# Substitutions in a minibinder against an M67 family peptidase

The target was an M67 family peptidase from Paenibacillus thalictri.

Target sequence: MSLSIYKLRCIGGIHMKAFIYRSVLKRMIEYGQTQLPYEACGVLLGDVEAAATFVHTFVPVPNISTGPLNHFLMDPLHLLPYIKETSGAPRLAGFYHTHPLAPAIPSEQDLLTEWHTVPTHWIVSYAAPSNPHVRCYRYDSIGRGTVYESVCFSVCEDNRT

Starting binder sequence: QEKEKIKAKLKKGIRLISKQNGYIPKTVFYFIKMLMGFDKEMLKRVLKYLIKKYGNDEEVLKALEE

Structure prediction before any mutation:
């Protein structure tokens, strides 16, 4: 993949931030481990504001791709409840998927998606199996393509019950 | 032919289910576009699910059954 084609854009001037509970991040990493050698995927729920996204919940979604070693396709039956807006319910804060062997960088296939309105996209890489890497991105359209930009995130502690 | 009929029912039904105060979120449009790329069997499963879950709304049921 040529980095010059997918160079991140900083034009727009907005520095989006993301916040995620440690317990949610842990579940994302652990779930992805259980799915190896296949890509895992799912949705992230929380609160979405103009300059910040807060992730409170991870919902795994079955990967129904016919080539799941390096591709994911989320089961649409599991997506619909989170796609429509519902008053008082958590918002769709992001999508998640894993790379069993590739770095935590969106692939060309990942960028063929048109999910620009999903605020954050999280990738967990197991290329270093003892040290999974987590990256957060936002996607944006430019002309007829999709570009990505890294999103800085902070890990927050949640209350225990 | 059957696939195209199911697609039309799904587009209409999902838009009705997702409409809030005259507004349909852009994310719903992208979901519909993604869904239309699935095979007939998946589309039938989604249609059955929507009827079961949202079919108590008379307008939604009408759109899904034509």
């Amino acid at each position: 993949m040529s980095l010059s084609i997918y160079k991140l854009r900083c034009i727009g001037g907005i520095h989006m931030k993301a916040f995620i509970y440690r317990s949610v991040l842990k579940r994302m990493i652990e779930y992805g481990q259980t799915q190896l050698p296949y890509e895992a995927c799912g949705v992230l729920l929380g609160d979405v504001e103009a300059a910040a996204t807060f992730v409170h919940t991870f919902v795994p979604v079955p990967n129904i791709s016919t080539g799941p070693l390096n591709h994911f396709l989320m089961d649409p039956l599991h997506l619909l409840p989170y796609i429509k807006e519902t008053s008082g319910a958590p918002r769709l804060a992001g999508f998640y998927h894993t790379h069993p062997l590739a770095p935590a960088i969106p692939s060309e296939q990942d960028l063929l998606t048109e999910w620009h309105t999903v605020p954050t996209h999280w990738i967990v890489s197991y290329a270093a199996p003892s040290n999974p890497h987590v990256r957060c991105y936002r996607y944006d359209s430019i002309g007829r393509g999709t570009v990505y930009e890294s999103v800085c995130f902070s890990v927050c502690e949640d209350n225990r019950t | 032919q059957e696939k195209e009929k199911i697609k039309a029912k799904l587009k209409k039904g999902i838009r009705l289910i997702s409409k809030q105060n005259g507004y349909i979120p852009k994310t719903v449009f992208y979901f519909i576009k993604m869904l239309m790329g699935f095979d007939k069997e998946m589309l039938k499963r989604v249609l059955k699910y929507l009827i079961k879950k949202y079919g108590n709304d008379e307008e939604v049921l009408k759109a899904l059954e034509e």

Every structure and every verdict on binding here came from computation, not from experiment.

## F38->V

We began with F38->V in the binder, which was predicted to be strongly deleterious. In the starting design, this loop phenylalanine lay against the target's I64, L73 and P76. With valine, the complex could not be modelled reliably. That hydrophobic patch probably needed a close match to phenylalanine's size and shape.

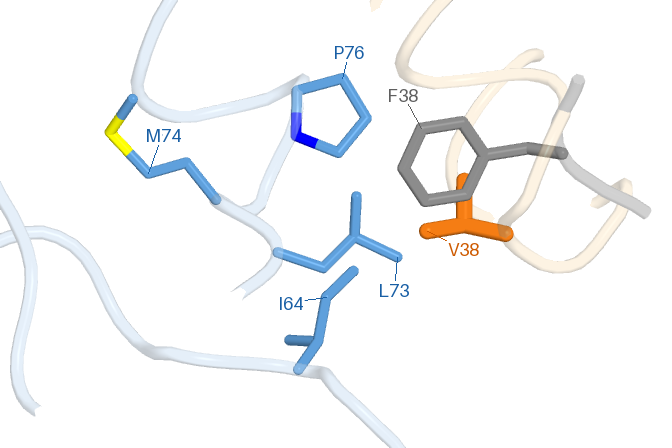
F38->V laid onto the earlier pose near target I64, L73, M74 and P76, with the old side chain gray, the new one orange and target residues blue. The close-ups each come from a single predicted structure, whose polar contacts are dashed; the description keeps to bonds found in a majority of the models.

## Y54->F

Predicted affinity decreased with Y54->F. The tyrosine, in the binder's third helix, had rested against target K84, whereas phenylalanine found no lasting partner. Elsewhere, binder I17 lost K84 and Q20 lost target E85, although binder Y23 and Y49 gained contacts. The hydroxyl may have helped hold this polar edge in place.

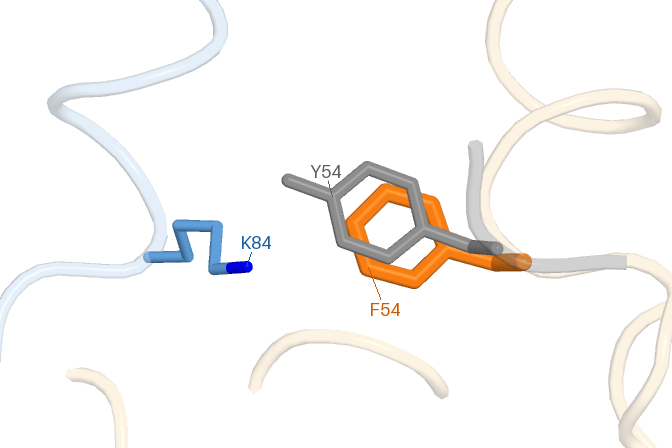
Y54->F, shown with target K84.

## F31->R

F31->R brought a large drop in predicted affinity. From the binder's second helix, F31 nestled among target P76, L79, L80, I83 and W115. The arginine design had no dependable placement, plausibly because a flexible, charged chain was a poor replacement for a flat ring in such nonpolar surroundings.

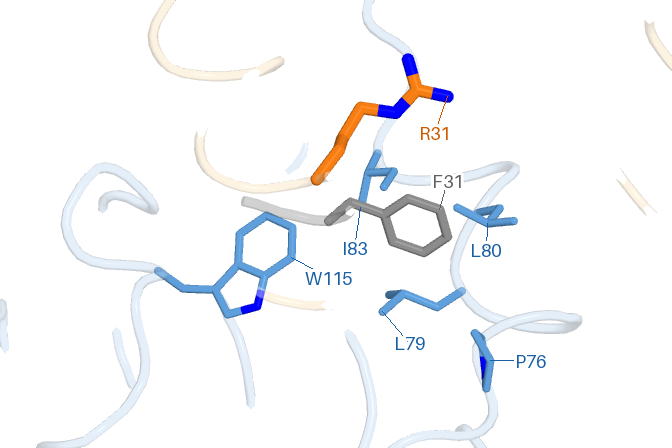
F31->R among target P76, L79, L80, I83 and W115.

## L35->F

The substitution L35->F was predicted to be highly deleterious. Leucine, a helical turn beyond F31, contacted target P76, and with phenylalanine the binding mode became uncertain. Both are hydrophobic, so this position seemed to need leucine's particular fit.

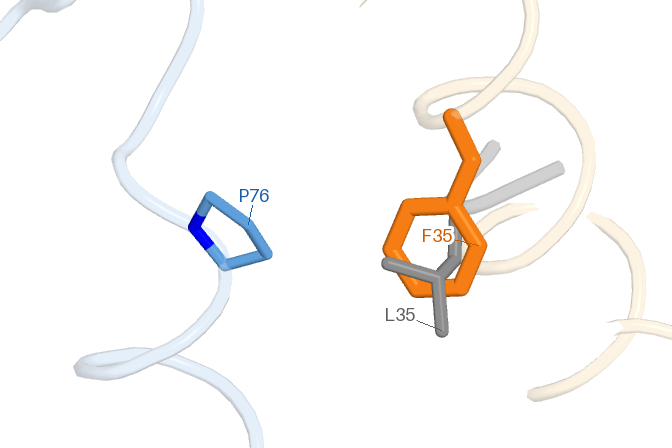
L35->F beside target P76.

## K52->E

K52->E was predicted to be neutral. Neither side chain at this third-helix position kept up a contact with the target, which may be why reversing the charge mattered so little. The starting design remained the incumbent.

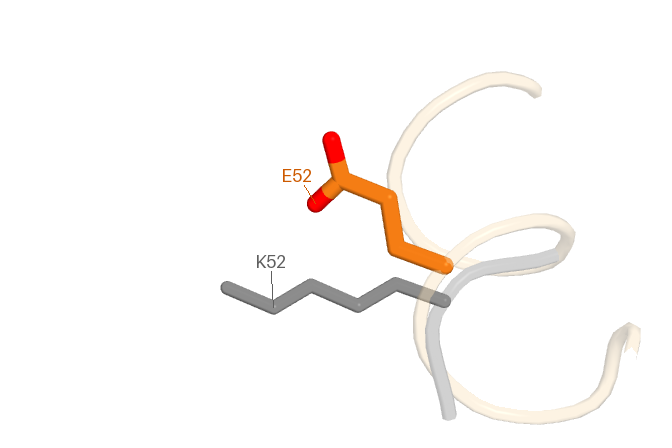
K52->E, with no target residue near enough to be drawn.

## F31->I

With F31->I, predicted affinity fell sharply, and no trustworthy complex emerged. Unlike arginine, isoleucine kept the position nonpolar, yet that was not enough. The site stretching from target P76 to W115 apparently called for the broad face of a ring.

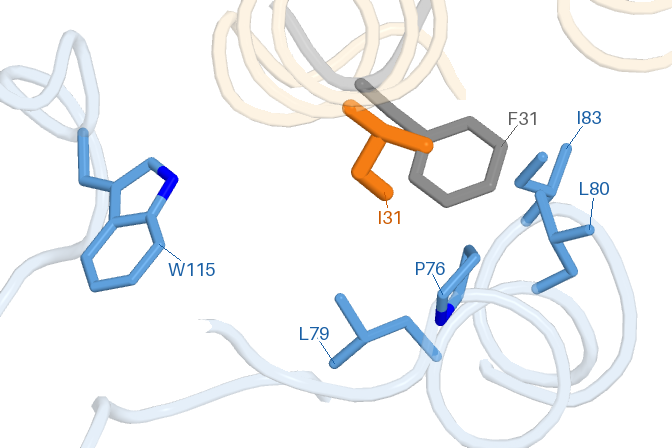
F31->I among target P76, L79, L80, I83 and W115.

## I14->Q

I14->Q was predicted to be severely deleterious. This first-helix isoleucine only grazed target L80, so its contacts hardly explained why the glutamine design could not be placed with confidence. Perhaps it supported the binder's own hydrophobic core, which a polar amide would disturb.

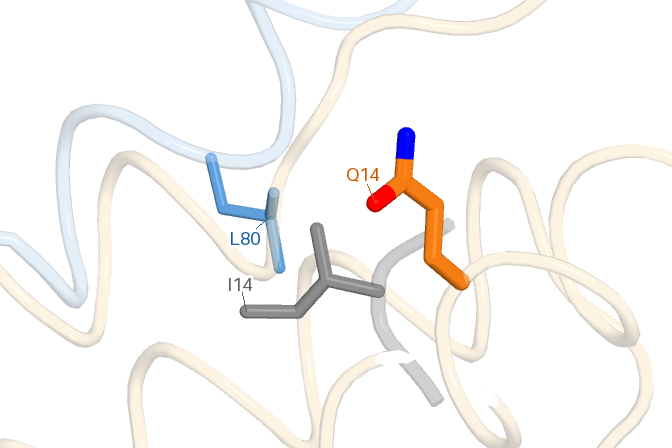
I14->Q laid onto the earlier pose near target L80.

## V28->M

For V28->M, predicted affinity decreased. Valine in the second helix had touched target K84, while the longer methionine met I83. Binder Y23, I24 and Y49 picked up contacts, but I17 lost K84, and Q20 lost its hydrogen bond to the backbone of target E85. The extra length may have shifted this edge unfavorably.

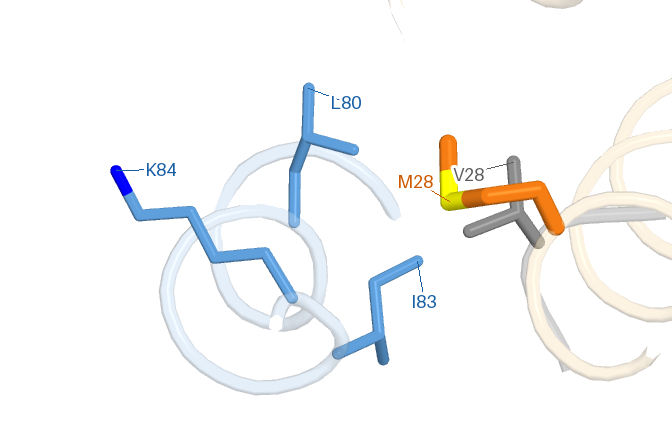
V28->M near target L80, I83 and K84.

## M34->Y

Predicted affinity increased with M34->Y. Methionine, in the second helix, had contacted only target W115. Tyrosine kept that contact, extended to L73 and L79, and hydrogen-bonded to the backbone of target M74. The ring probably covered more hydrophobic surface while its hydroxyl satisfied an exposed backbone group. This design became the incumbent, and the designs that followed carried Y34.

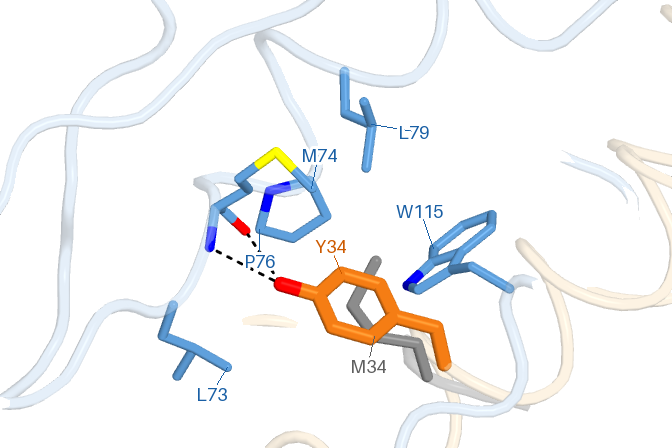
M34->Y with target L73, M74, P76, L79 and W115.

## P25->K

P25->K was predicted to be strongly deleterious. The proline sat in the loop leading into the second helix, against target E85. Lysine might have paired with that glutamate, but the model settled on no convincing arrangement. Proline's rigidity may have been needed to shape the loop.

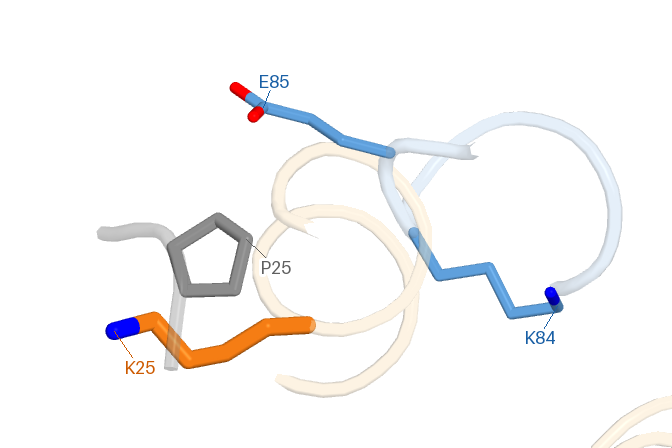
P25->K laid onto the incumbent's pose near target K84 and E85.

## Y49->W

Y49->W probably decreased predicted affinity, though this call was less certain. Both rings reached from the third helix to target L77 and L80. With tryptophan, however, binder L50 lost L80, and binder K33 lost its salt bridge to target E114. The larger ring may have displaced its neighbors without finding new partners.

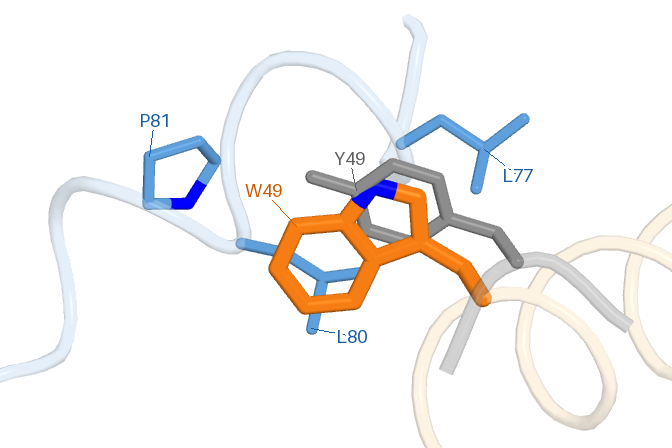
Y49->W near target L77, L80 and P81.

## L35->K

A steep decrease in predicted affinity followed L35->K. Leucine's contact with target P76 gave way to an unreliable model of the complex. Lysine would have put a charge beside a nonpolar surface. Together with the phenylalanine result, this suggested a need for a medium-sized aliphatic side chain.

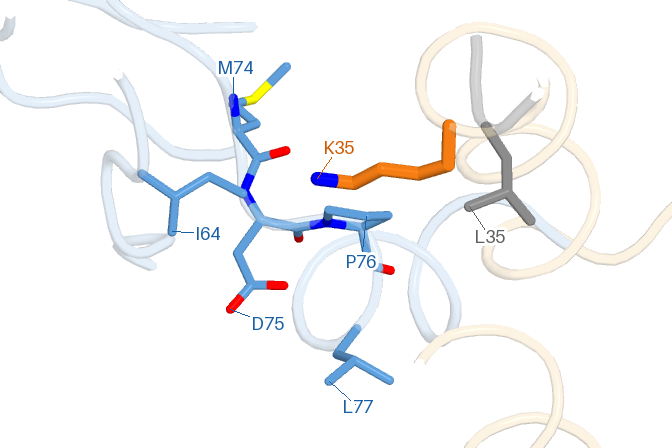
L35->K laid onto the incumbent's pose near target I64, M74, D75, P76 and L77.

## S18->D

S18->D left predicted affinity essentially unchanged. Serine and aspartate alike merely brushed target K84 from the first helix. Opposite charges can attract, but this pair seemed too loosely associated to help, and we kept the incumbent.

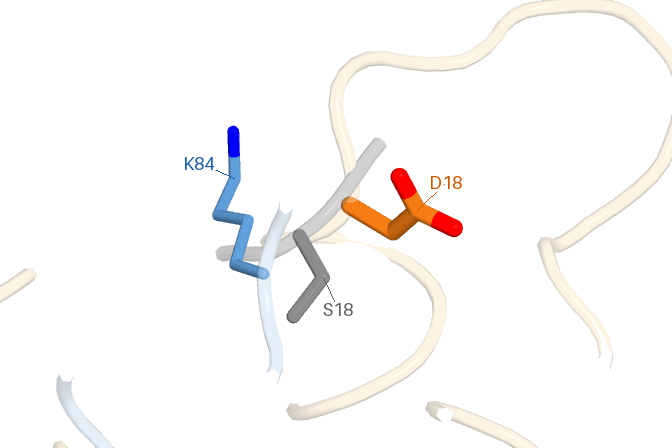
S18->D near target K84.

## F38->P

F38->P was predicted to be very deleterious, and the binder's position on the target became unclear. Proline lacks the reach that took phenylalanine to target I64, L73 and P76. It also restricts the backbone, so it may have distorted the loop.

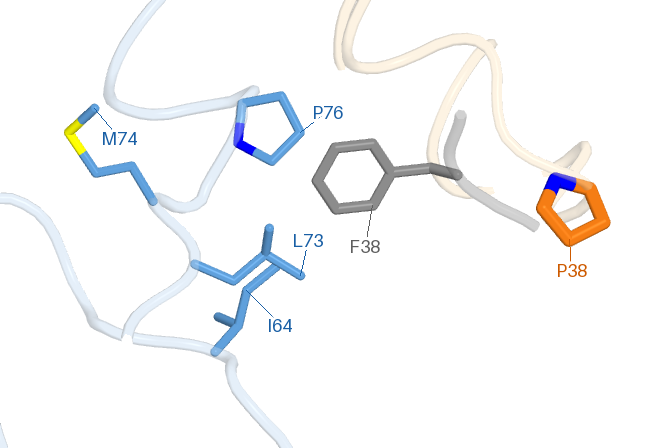
F38->P laid onto the incumbent's pose near target I64, L73, M74 and P76.

## F38->Y

Predicted affinity dropped steeply with F38->Y. This substitution kept the ring and added only a hydroxyl, yet it too gave no credible complex. The patch around target I64, L73 and P76 may have offered that hydroxyl neither room nor a partner. An aromatic ring alone was evidently insufficient.

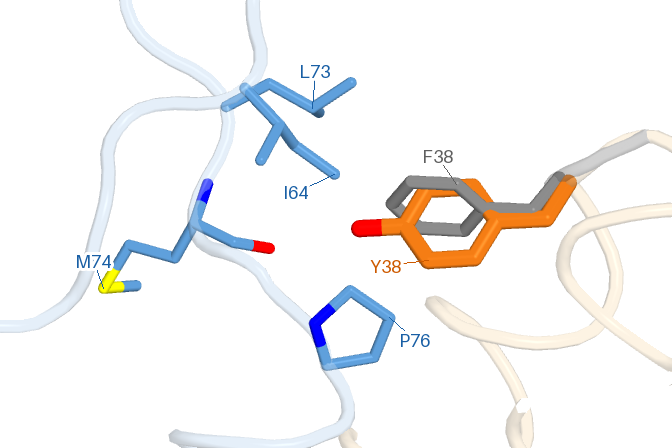
F38->Y laid onto the incumbent's pose near target I64, L73, M74 and P76.

## Y30->E

Y30->E was predicted to be strongly beneficial. Tyrosine, in the second helix, had leaned on target E114, W115 and T117. Glutamate kept these neighbors, added H116, and formed hydrogen bonds to the backbone of H116 and T117 and to the T117 side chain. A carboxylate readily accepts hydrogen bonds from backbone amides and hydroxyls, which likely suited this loop despite the nearby negative charge of E114.

Elsewhere, binder Y23 gained a hydrogen bond to target E85, and binder T27 traded its packing against target I83 for a hydrogen bond to that residue's backbone. Binder K33 lost its salt bridge to E114. This design became the incumbent.

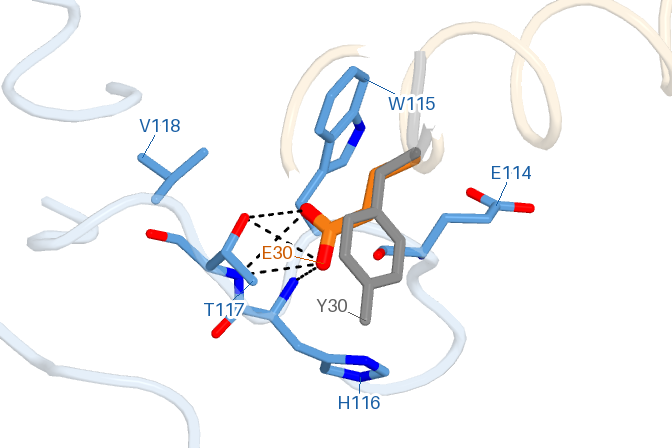
Y30->E with target E114, W115, H116, T117 and V118.

## M34->Y + Y30->E

The best design overall carried M34->Y + Y30->E. Its predicted affinity was far above that of the start, and its interface was modelled with confidence.

Final binder sequence: QEKEKIKAKLKKGIRLISKQNGYIPKTVFEFIKYLMGFDKEMLKRVLKYLIKKYGNDEEVLKALEE

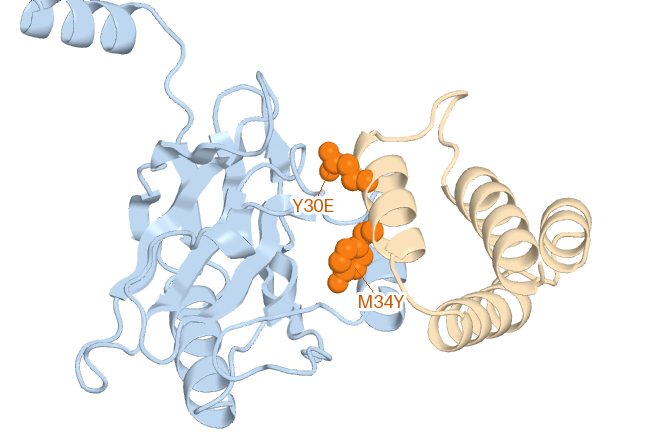
The final complex, with the target pale blue, the binder pale orange and the substituted side chains as orange spheres.

## What this target wants from a binder

The predictions favored a closely fitted hydrophobic center. That meant binder F31 between the target's P76–I83 helix and W115, L35 against target P76, and F38 against target L73 and P76. Every replacement tried at these positions was strongly disfavored, even conservative ones. The binder's third helix added M42 against P76, with R45, V46, Y49 and L50 covering target L77 and L80. At position 49, tyrosine was probably preferable to tryptophan.

Around that center, the predictions favored side chains able to hydrogen-bond to the target's loop backbone: tyrosine at binder position 34, reaching M74, and glutamate at position 30, reaching H116 and T117. The gain with glutamate was predicted despite the loss of the salt bridge between binder K33 and target E114.

Toward target I83, K84 and E85, the models preferred the binder's rigid P25, compact V28 and hydroxyl-bearing Y54. They also favored keeping I14 hydrophobic, although it scarcely met the target. They argued against charge or altered shape in the hydrophobic center, and offered no clear reward for adding negative charge at the peripheral binder positions 18 and 52.